# Antibody variants against a cupin

Target, a cupin from Pseudomonadota: MRKSIRSRTFLTGAAALTLLVTTSSPVLADDGAAVEVLRTEELPGIPGKEAVMLTVTYPPGGSSMPHRHDAHVFVYVLEGSVVMQVDGEEPVTLRRGQTFHEKPSDVHRRSANASGTEPAKFLVFIVKDKGAPVSRPAE

Starting antibody Fv, with heavy (HC) and light (LC) chains each numbered sequentially: VH: QVQLQESGPGLVKPSQTLSLTCSFSGFSLDYINVAVGWIRQPSGKGLEWLAYIFYDDEKRYNPSLKSRLTISKDTSKNQVSLKITSVTAADTAVYFCARGNFARIHYWGQGTLVTVSS VL: DIQMTQSTSSLSASVGDRVTITCRASQRINKNVAWYQQKPGKAVKLLIYYTSWLRSGVPSRFSGSGSGTDYTLTISSLQQEDFATYFCQQGWTETLTFGQGTKLEIK

Modelled complex:
Amino acid sequence: MRKSIRSRTFLTGAAALTLLVTTSSPVLADDGAAVEVLRTEELPGIPGKEAVMLTVTYPPGGSSMPHRHDAHVFVYVLEGSVVMQVDGEEPVTLRRGQTFHEKPSDVHRRSANASGTEPAKFLVFIVKDKGAPVSRPAE
Amino acid sequence: QVQLQESGPGLVKPSQTLSLTCSFSGFSLDYINVAVGWIRQPSGKGLEWLAYIFYDDEKRYNPSLKSRLTISKDTSKNQVSLKITSVTAADTAVYFCARGNFARIHYWGQGTLVTVSS
Amino acid sequence: DIQMTQSTSSLSASVGDRVTITCRASQRINKNVAWYQQKPGKAVKLLIYYTSWLRSGVPSRFSGSGSGTDYTLTISSLQQEDFATYFCQQGWTETLTFGQGTKLEIK
């Protein structure tokens, strides 16, 4: 996966990614996160939908602001531990190999590295409307 | 924009309790892994972290000073307060309010000088 | 308590110089080091965290490196606005301790 520093490059298949993710987006808290888009595919059998696979790396103590995806989102933890919580449910701590799912109607209240001392990395798989943002602020 | 403003007495007599208040704006203390707290700097000296308080009322204290420190928050006023008991001349310093996390500090106030003197 | 030692209290340099400031921890701290810039009359500014992660909005001439007990801050081409005091800080034990500071002065 190639992601140039000029993530605002042109609007081809890779360029569509410039609408989706930034490391300094308003949904991220004080520390940035490293986000790497691995693949984006239209889903021929499901008109109007596309799928995105990306990884997120939080530095120690890193987190995201409350947000929503308006999508099905699946998480698989690759390294370290993360806290995940949707509104109305108890937070869960996920370790390497564990998974999490968010429904389109969910508000992602908490997303954070569970460690103040080690980085955390997780794979994110998203099924969303074509052209829609990967996430937006909860309000 | 994030702003933090310290308020304190300026002068405190030895053996008394030093009380400090931080009023902040541009955010609410309701984010996971985010805290508000205090660092101090005696004149011409280094920085010493004192305490943090998180949105869920979890607290962290500098272990060497823990028995003398109390941190608290008033979320309705966007304020965090620190008390330091039994002060001595060694507590004379500039006191900074700060916002950070478990590992580091992201935003600092301008600081307020507190002098402990008879 | 983890002690952070900045062995150089003052450094003189000229605009355009490459400057390196060092910091040593009293034990291994697993890269949990941050660097701060302090100027009179200005708020203290976080530059780098987790050894080498550059804070958003900080110029790319600032970089950090290190492992184990030894860490460095490097300014690749010193600018006029970079004359300040620099502190390292560890966050390994969920308590924060700082180095004594290194004042960077105009030669």

Nothing here was measured: the structures and binding effects are all computational predictions.

## 1. What does HC Tyr31Gly do?

HC Tyr31, in CDR-H1, rests against target Met65.

Prediction: Computed binding goes down, and the start remains the working design. The variant cannot be placed reliably on the target. Glycine probably gives up the nonpolar contact and loosens the loop.

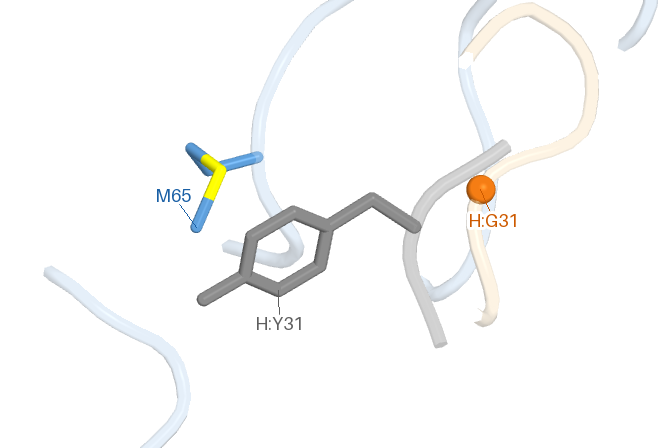
HC Tyr31Gly with target Met65, showing the old side chain in gray, the new in orange and the target in blue. These views use one predicted model apiece and draw its polar contacts as dashes; the text follows the consensus of the predictions, so the two can differ.

## 2. How does HC Val34His fare?

HC Val34, also in CDR-H1, has no consistent contact with the target.

Prediction: The mutation is expected to hurt and is dropped. The complex is too uncertain for contacts to explain why, though a larger, polar ring might disturb the loop.

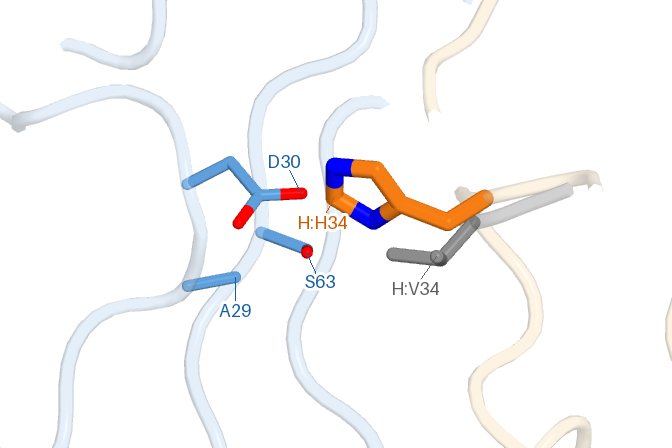
HC Val34His, laid onto the earlier design's pose, with target Ala29, Asp30 and Ser63.

## 3. What happens with HC Phe102Arg?

In CDR-H3, HC Phe102 lies against Gly116 in a target loop.

Prediction: Computed binding goes up, and this becomes the working design. Arginine meets the same glycine, so contacts don't explain the gain. A flexible, charged side chain may better suit this polar loop.

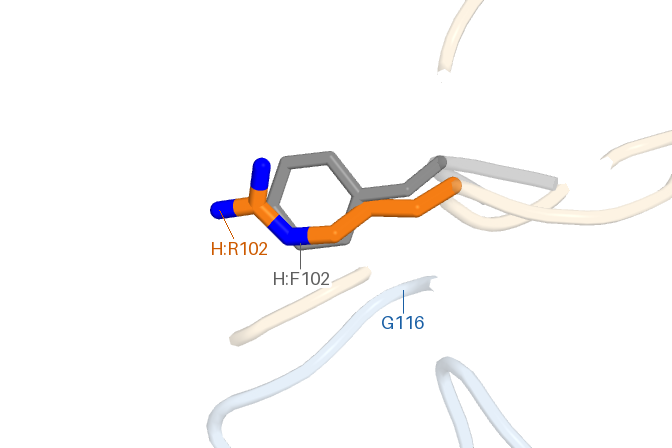
HC Phe102Arg with target Gly116.

## 4. What does HC Asn33Gln change?

HC Asn33, in CDR-H1, hydrogen-bonds to the backbone of target Asn113.

Prediction: Computed binding falls sharply, so asparagine stays. No dependable binding arrangement emerges. Glutamine carries the same amide one carbon farther out, probably too far for a backbone partner with little freedom to adjust.

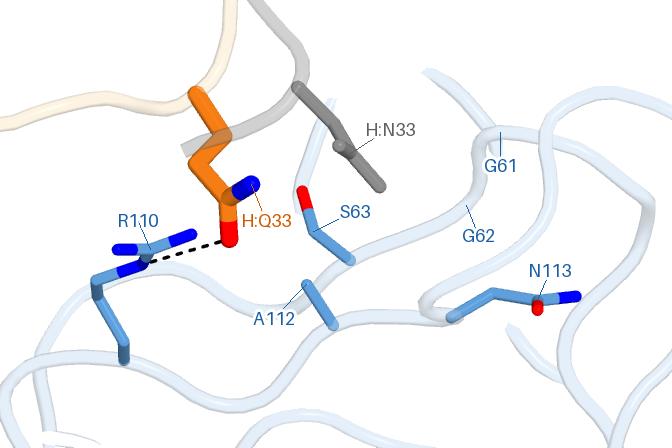
HC Asn33Gln with target Gly61, Gly62, Ser63 and Asn113.

## 5. How does HC Tyr31Met compare?

In the working design, HC Tyr31 touches target Met65 and Pro66.

Prediction: Computed binding is about the same, and tyrosine stays. Methionine keeps only the Met65 contact. Given the glycine result, this suggests that nonpolar bulk matters more than an aromatic ring.

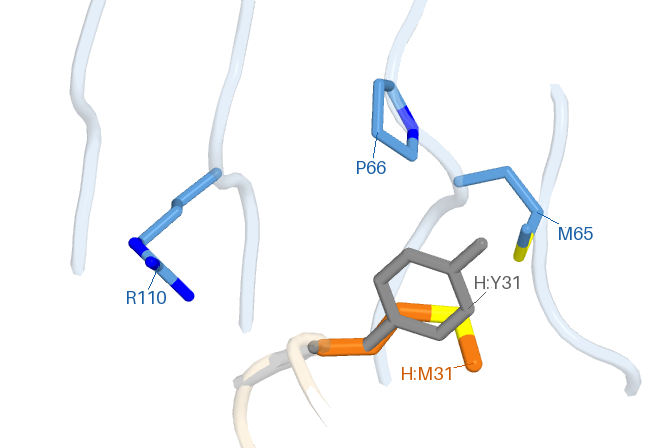
HC Tyr31Met with target Met65, Pro66 and Arg110.

## 6. What follows from HC Ile32Val?

HC Ile32, in CDR-H1, sits against the target's strand residues Val83, Arg110 and Ala112.

Prediction: Little change is expected, and isoleucine stays. The shorter valine loses Val83, HC Tyr31 trades target Met65 for Arg110, and LC Tyr50 gains target Pro59. These shifts may offset one another.

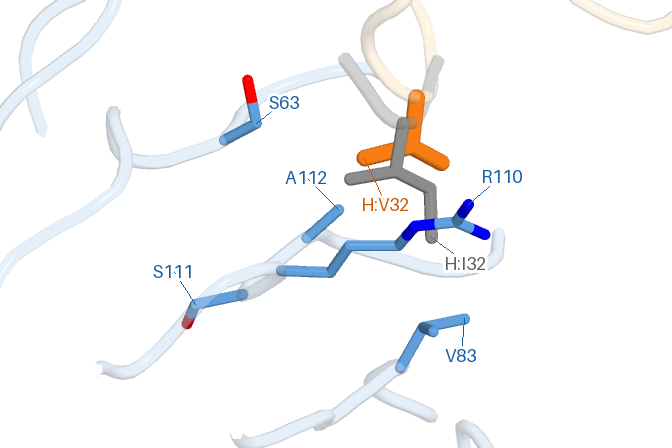
HC Ile32Val with target Val83, Arg110 and Ala112.

## 7. What does HC Arg99Lys do?

HC Arg99, in CDR-H3, forms a salt bridge with target Asp30.

Prediction: The mutation is expected to help and joins the working design. Lysine makes the same bridge, leaving the gain unexplained by contacts. Its smaller charged tip may fit more easily.

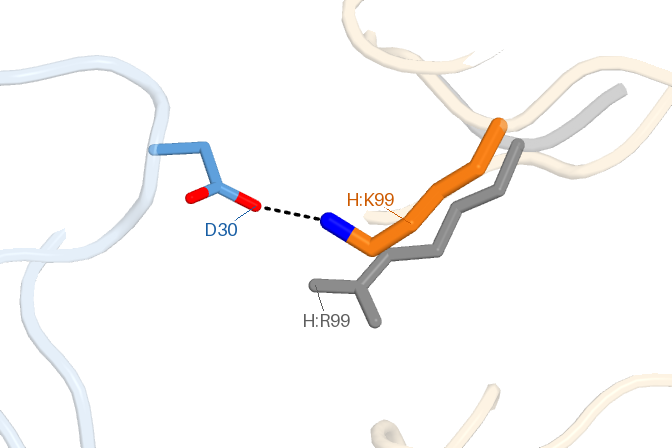
HC Arg99Lys with target Asp30.

## 8. How does LC Trp53Tyr fare?

LC Trp53, in CDR-L2, covers target Ala33, Ala34, Thr57 and Pro59.

Prediction: Computed binding goes down, so tryptophan is retained. Tyrosine reaches only Pro59. Its single ring seems too small to span this largely nonpolar patch.

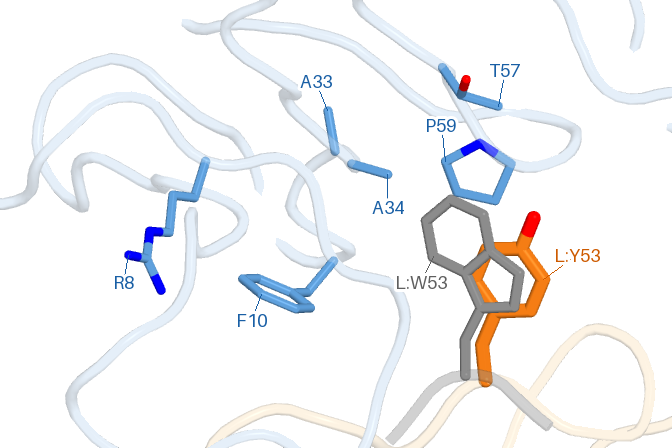
LC Trp53Tyr with target Ala33, Ala34, Thr57 and Pro59.

## 9. What happens with LC Asn32Ser?

LC Asn32, in CDR-L1, hydrogen-bonds to the backbone of target Thr117.

Prediction: Serine is expected to hurt and is not kept. It makes no lasting target contact, probably because it is too short. LC Asn30 picks up a bond to the Thr117 backbone, apparently without making up the loss.

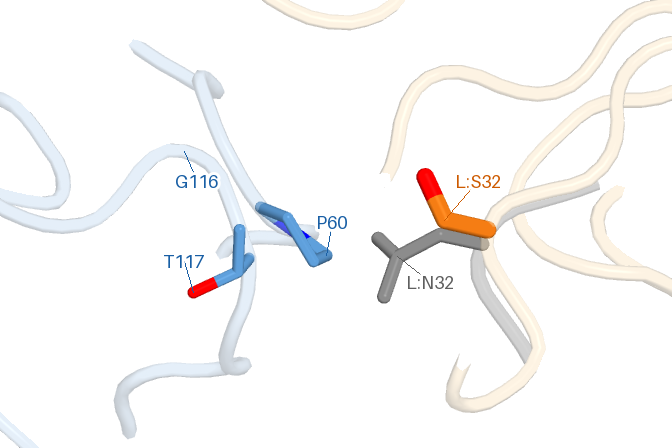
LC Asn32Ser with target Pro60, Gly116 and Thr117.

## 10. What does LC Ser52Trp change?

LC Ser52, in CDR-L2, has no regular partner on the target.

Prediction: Computed binding holds about level, and serine stays. Tryptophan finds no partner either, so its bulk probably goes unused. Elsewhere, HC Asn33 loses a hydrogen bond to the backbone of target Gly62.

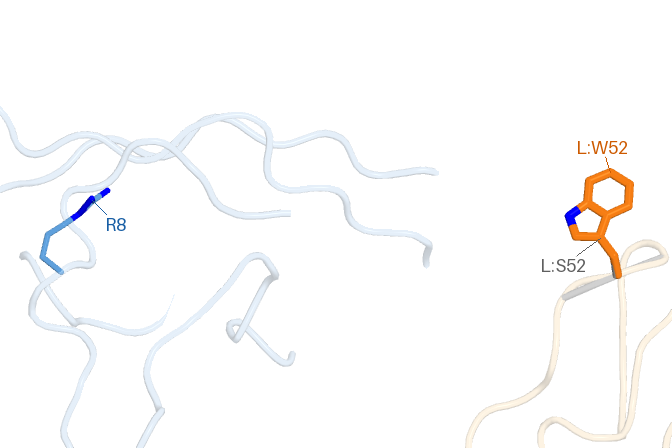
LC Ser52Trp with target Arg8.

## 11. How does LC Leu54Trp compare?

LC Leu54, in the same loop, makes no persistent target contact.

Prediction: The expected effect is roughly neutral, and leucine stays. Tryptophan only grazes target Arg8, likely burying too little surface to matter.

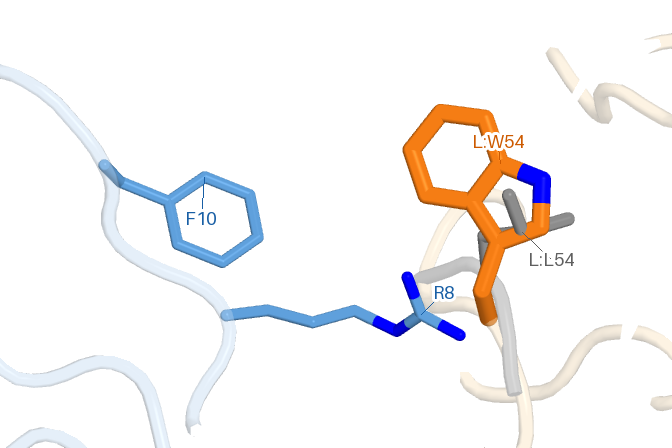
LC Leu54Trp with target Arg8 and Phe10.

## 12. What follows from LC Asn32Gln?

LC Asn32 still holds its hydrogen bond to the backbone of target Thr117.

Prediction: This is expected to hurt badly and is discarded. The antibody's placement becomes uncertain. Since glutamine retains the amide, its extra length is the likely problem.

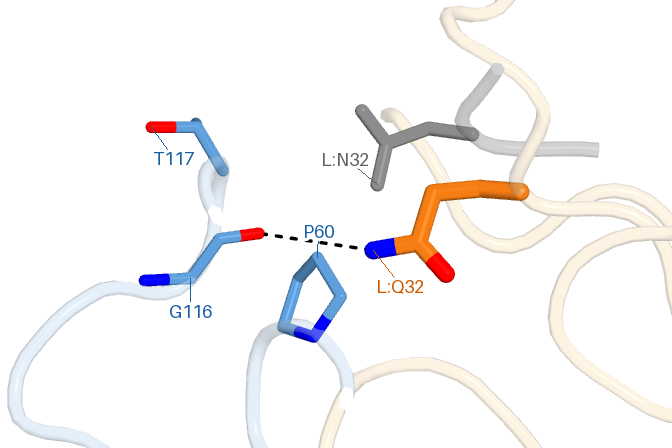
LC Asn32Gln with target Pro60, Gly116 and Thr117.

## 13. What does LC Gly91Ser do?

LC Gly91, in CDR-L3, just brushes target Gly116.

Prediction: Computed binding rises, and serine enters the working design. It lightly touches target Gly116 and Thr117, hardly enough to explain the gain. Being less flexible than glycine, it may steady the loop.

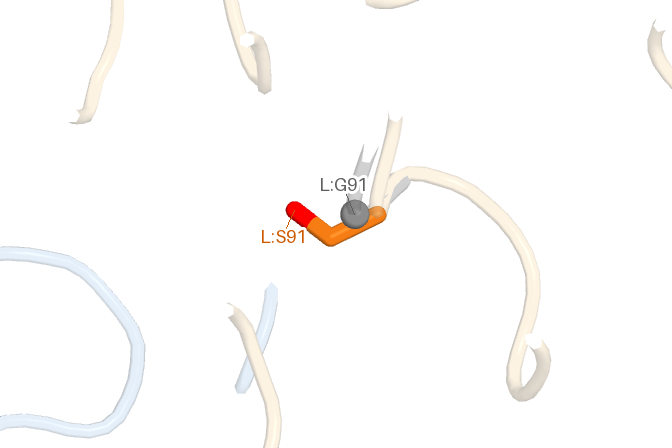
LC Gly91Ser, with no target residue close enough to draw.

## 14. How does LC Asn32Ile fare?

LC Asn32 now leans on target Thr117 as well as bonding to its backbone.

Prediction: Computed binding drops steeply, and asparagine stays. Isoleucine contacts target Pro60 and Thr117, and LC Tyr50 gains target Pro59. A hydrocarbon side chain cannot make the hydrogen bond, however, and extra packing seems a poor substitute.

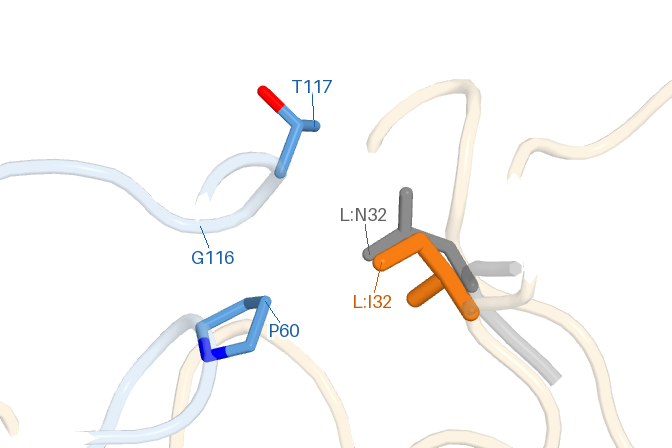
LC Asn32Ile with target Pro60, Gly116 and Thr117.

## 15. What does HC Tyr31Met do in this background?

With HC Lys99 and LC Ser91 in place, HC Tyr31 still touches target Met65 and Pro66.

Prediction: Again computed binding hardly moves, and tyrosine stays. Methionine keeps Met65 but not Pro66, while the HC Ile32 backbone loses a hydrogen bond to target Ser63. Either bulky side chain appears adequate.

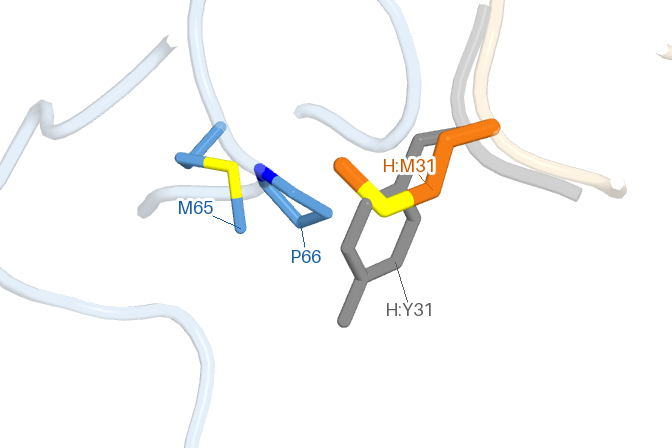
HC Tyr31Met with target Met65 and Pro66.

## 16. What happens with HC Asn101Ser?

HC Asn101, in CDR-H3, nestles against target Gly61, hydrogen-bonding to its backbone and to target Asp31.

Prediction: The mutation is expected to hurt and is left out. Serine only skims both partners, probably lacking the reach to bridge them. LC Tyr49 gains a bond to the Asp31 backbone, while HC Ile32 loses its bond to target Ser63.

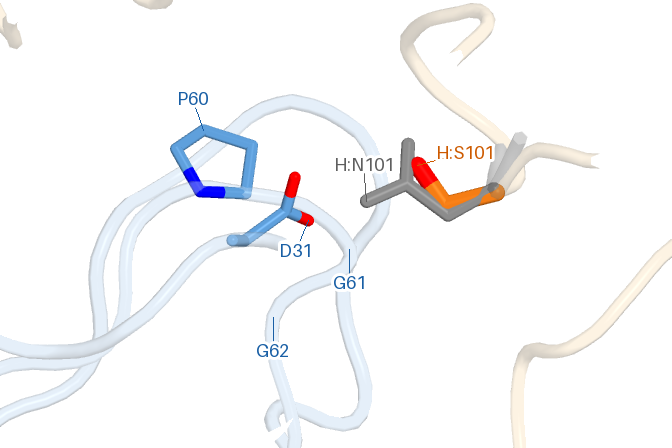
HC Asn101Ser with target Asp31, Pro60, Gly61 and Gly62.

## 17. How does LC Tyr50Phe compare?

LC Tyr50, in CDR-L2, lies against target Pro60 and Pro119.

Prediction: Computed binding is essentially unchanged, and tyrosine stays. Phenylalanine touches both prolines, suggesting that the ring matters more than the hydroxyl. The bond from HC Ile32 to target Ser63 is lost here too.

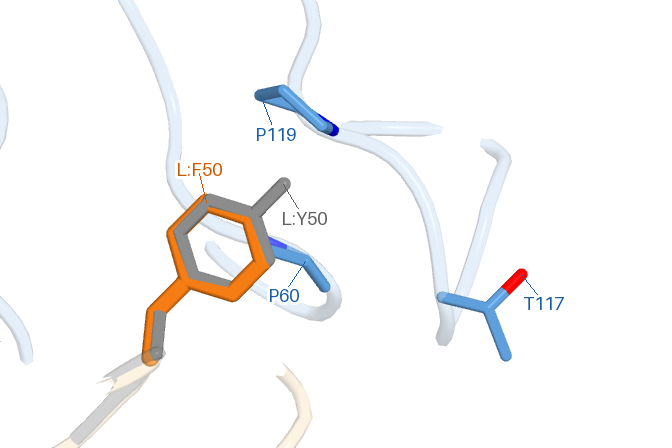
LC Tyr50Phe with target Pro60, Thr117 and Pro119.

## The resulting design

The best design carries HC Arg99Lys/Phe102Arg and LC Gly91Ser. Its computed binding is far better than the start's, and its interface is predicted with confidence.

Final sequence: VH: QVQLQESGPGLVKPSQTLSLTCSFSGFSLDYINVAVGWIRQPSGKGLEWLAYIFYDDEKRYNPSLKSRLTISKDTSKNQVSLKITSVTAADTAVYFCAKGNRARIHYWGQGTLVTVSS VL: DIQMTQSTSSLSASVGDRVTITCRASQRINKNVAWYQQKPGKAVKLLIYYTSWLRSGVPSRFSGSGSGTDYTLTISSLQQEDFATYFCQQSWTETLTFGQGTKLEIK

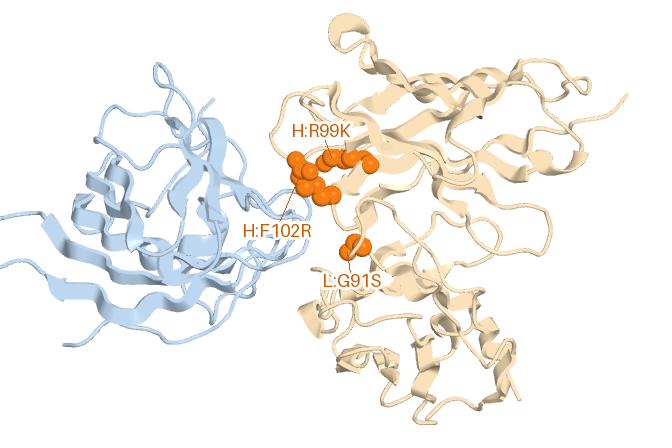
The whole final complex, with the target pale blue, the antibody pale orange and side chains that differ from the start as orange spheres.

## What this cupin wants from a binder

The predictions favor asparagine at HC 33, HC 101 and LC 32, where it hydrogen-bonds to the target's backbone. Every replacement tried at these positions lowers computed binding, with glutamine at HC 33 and glutamine or isoleucine at LC 32 costing most.

Target Asp30 and Asp31 pair with positive charges at HC 99 and HC 104, supported by HC His106. Lysine is preferred at HC 99, while the other two antibody positions are untested. Arginine at HC 102 and serine at LC 91 are also favored, for less clear reasons.

Nonpolar patches appear to need coverage: tryptophan at LC 53, an aromatic ring at LC 50, tyrosine or methionine at HC 31, and isoleucine or valine at HC 32. The predictions argue against glycine at HC 31, histidine at HC 34 and the smaller tyrosine at LC 53, and show no benefit from tryptophan at LC 52 or LC 54.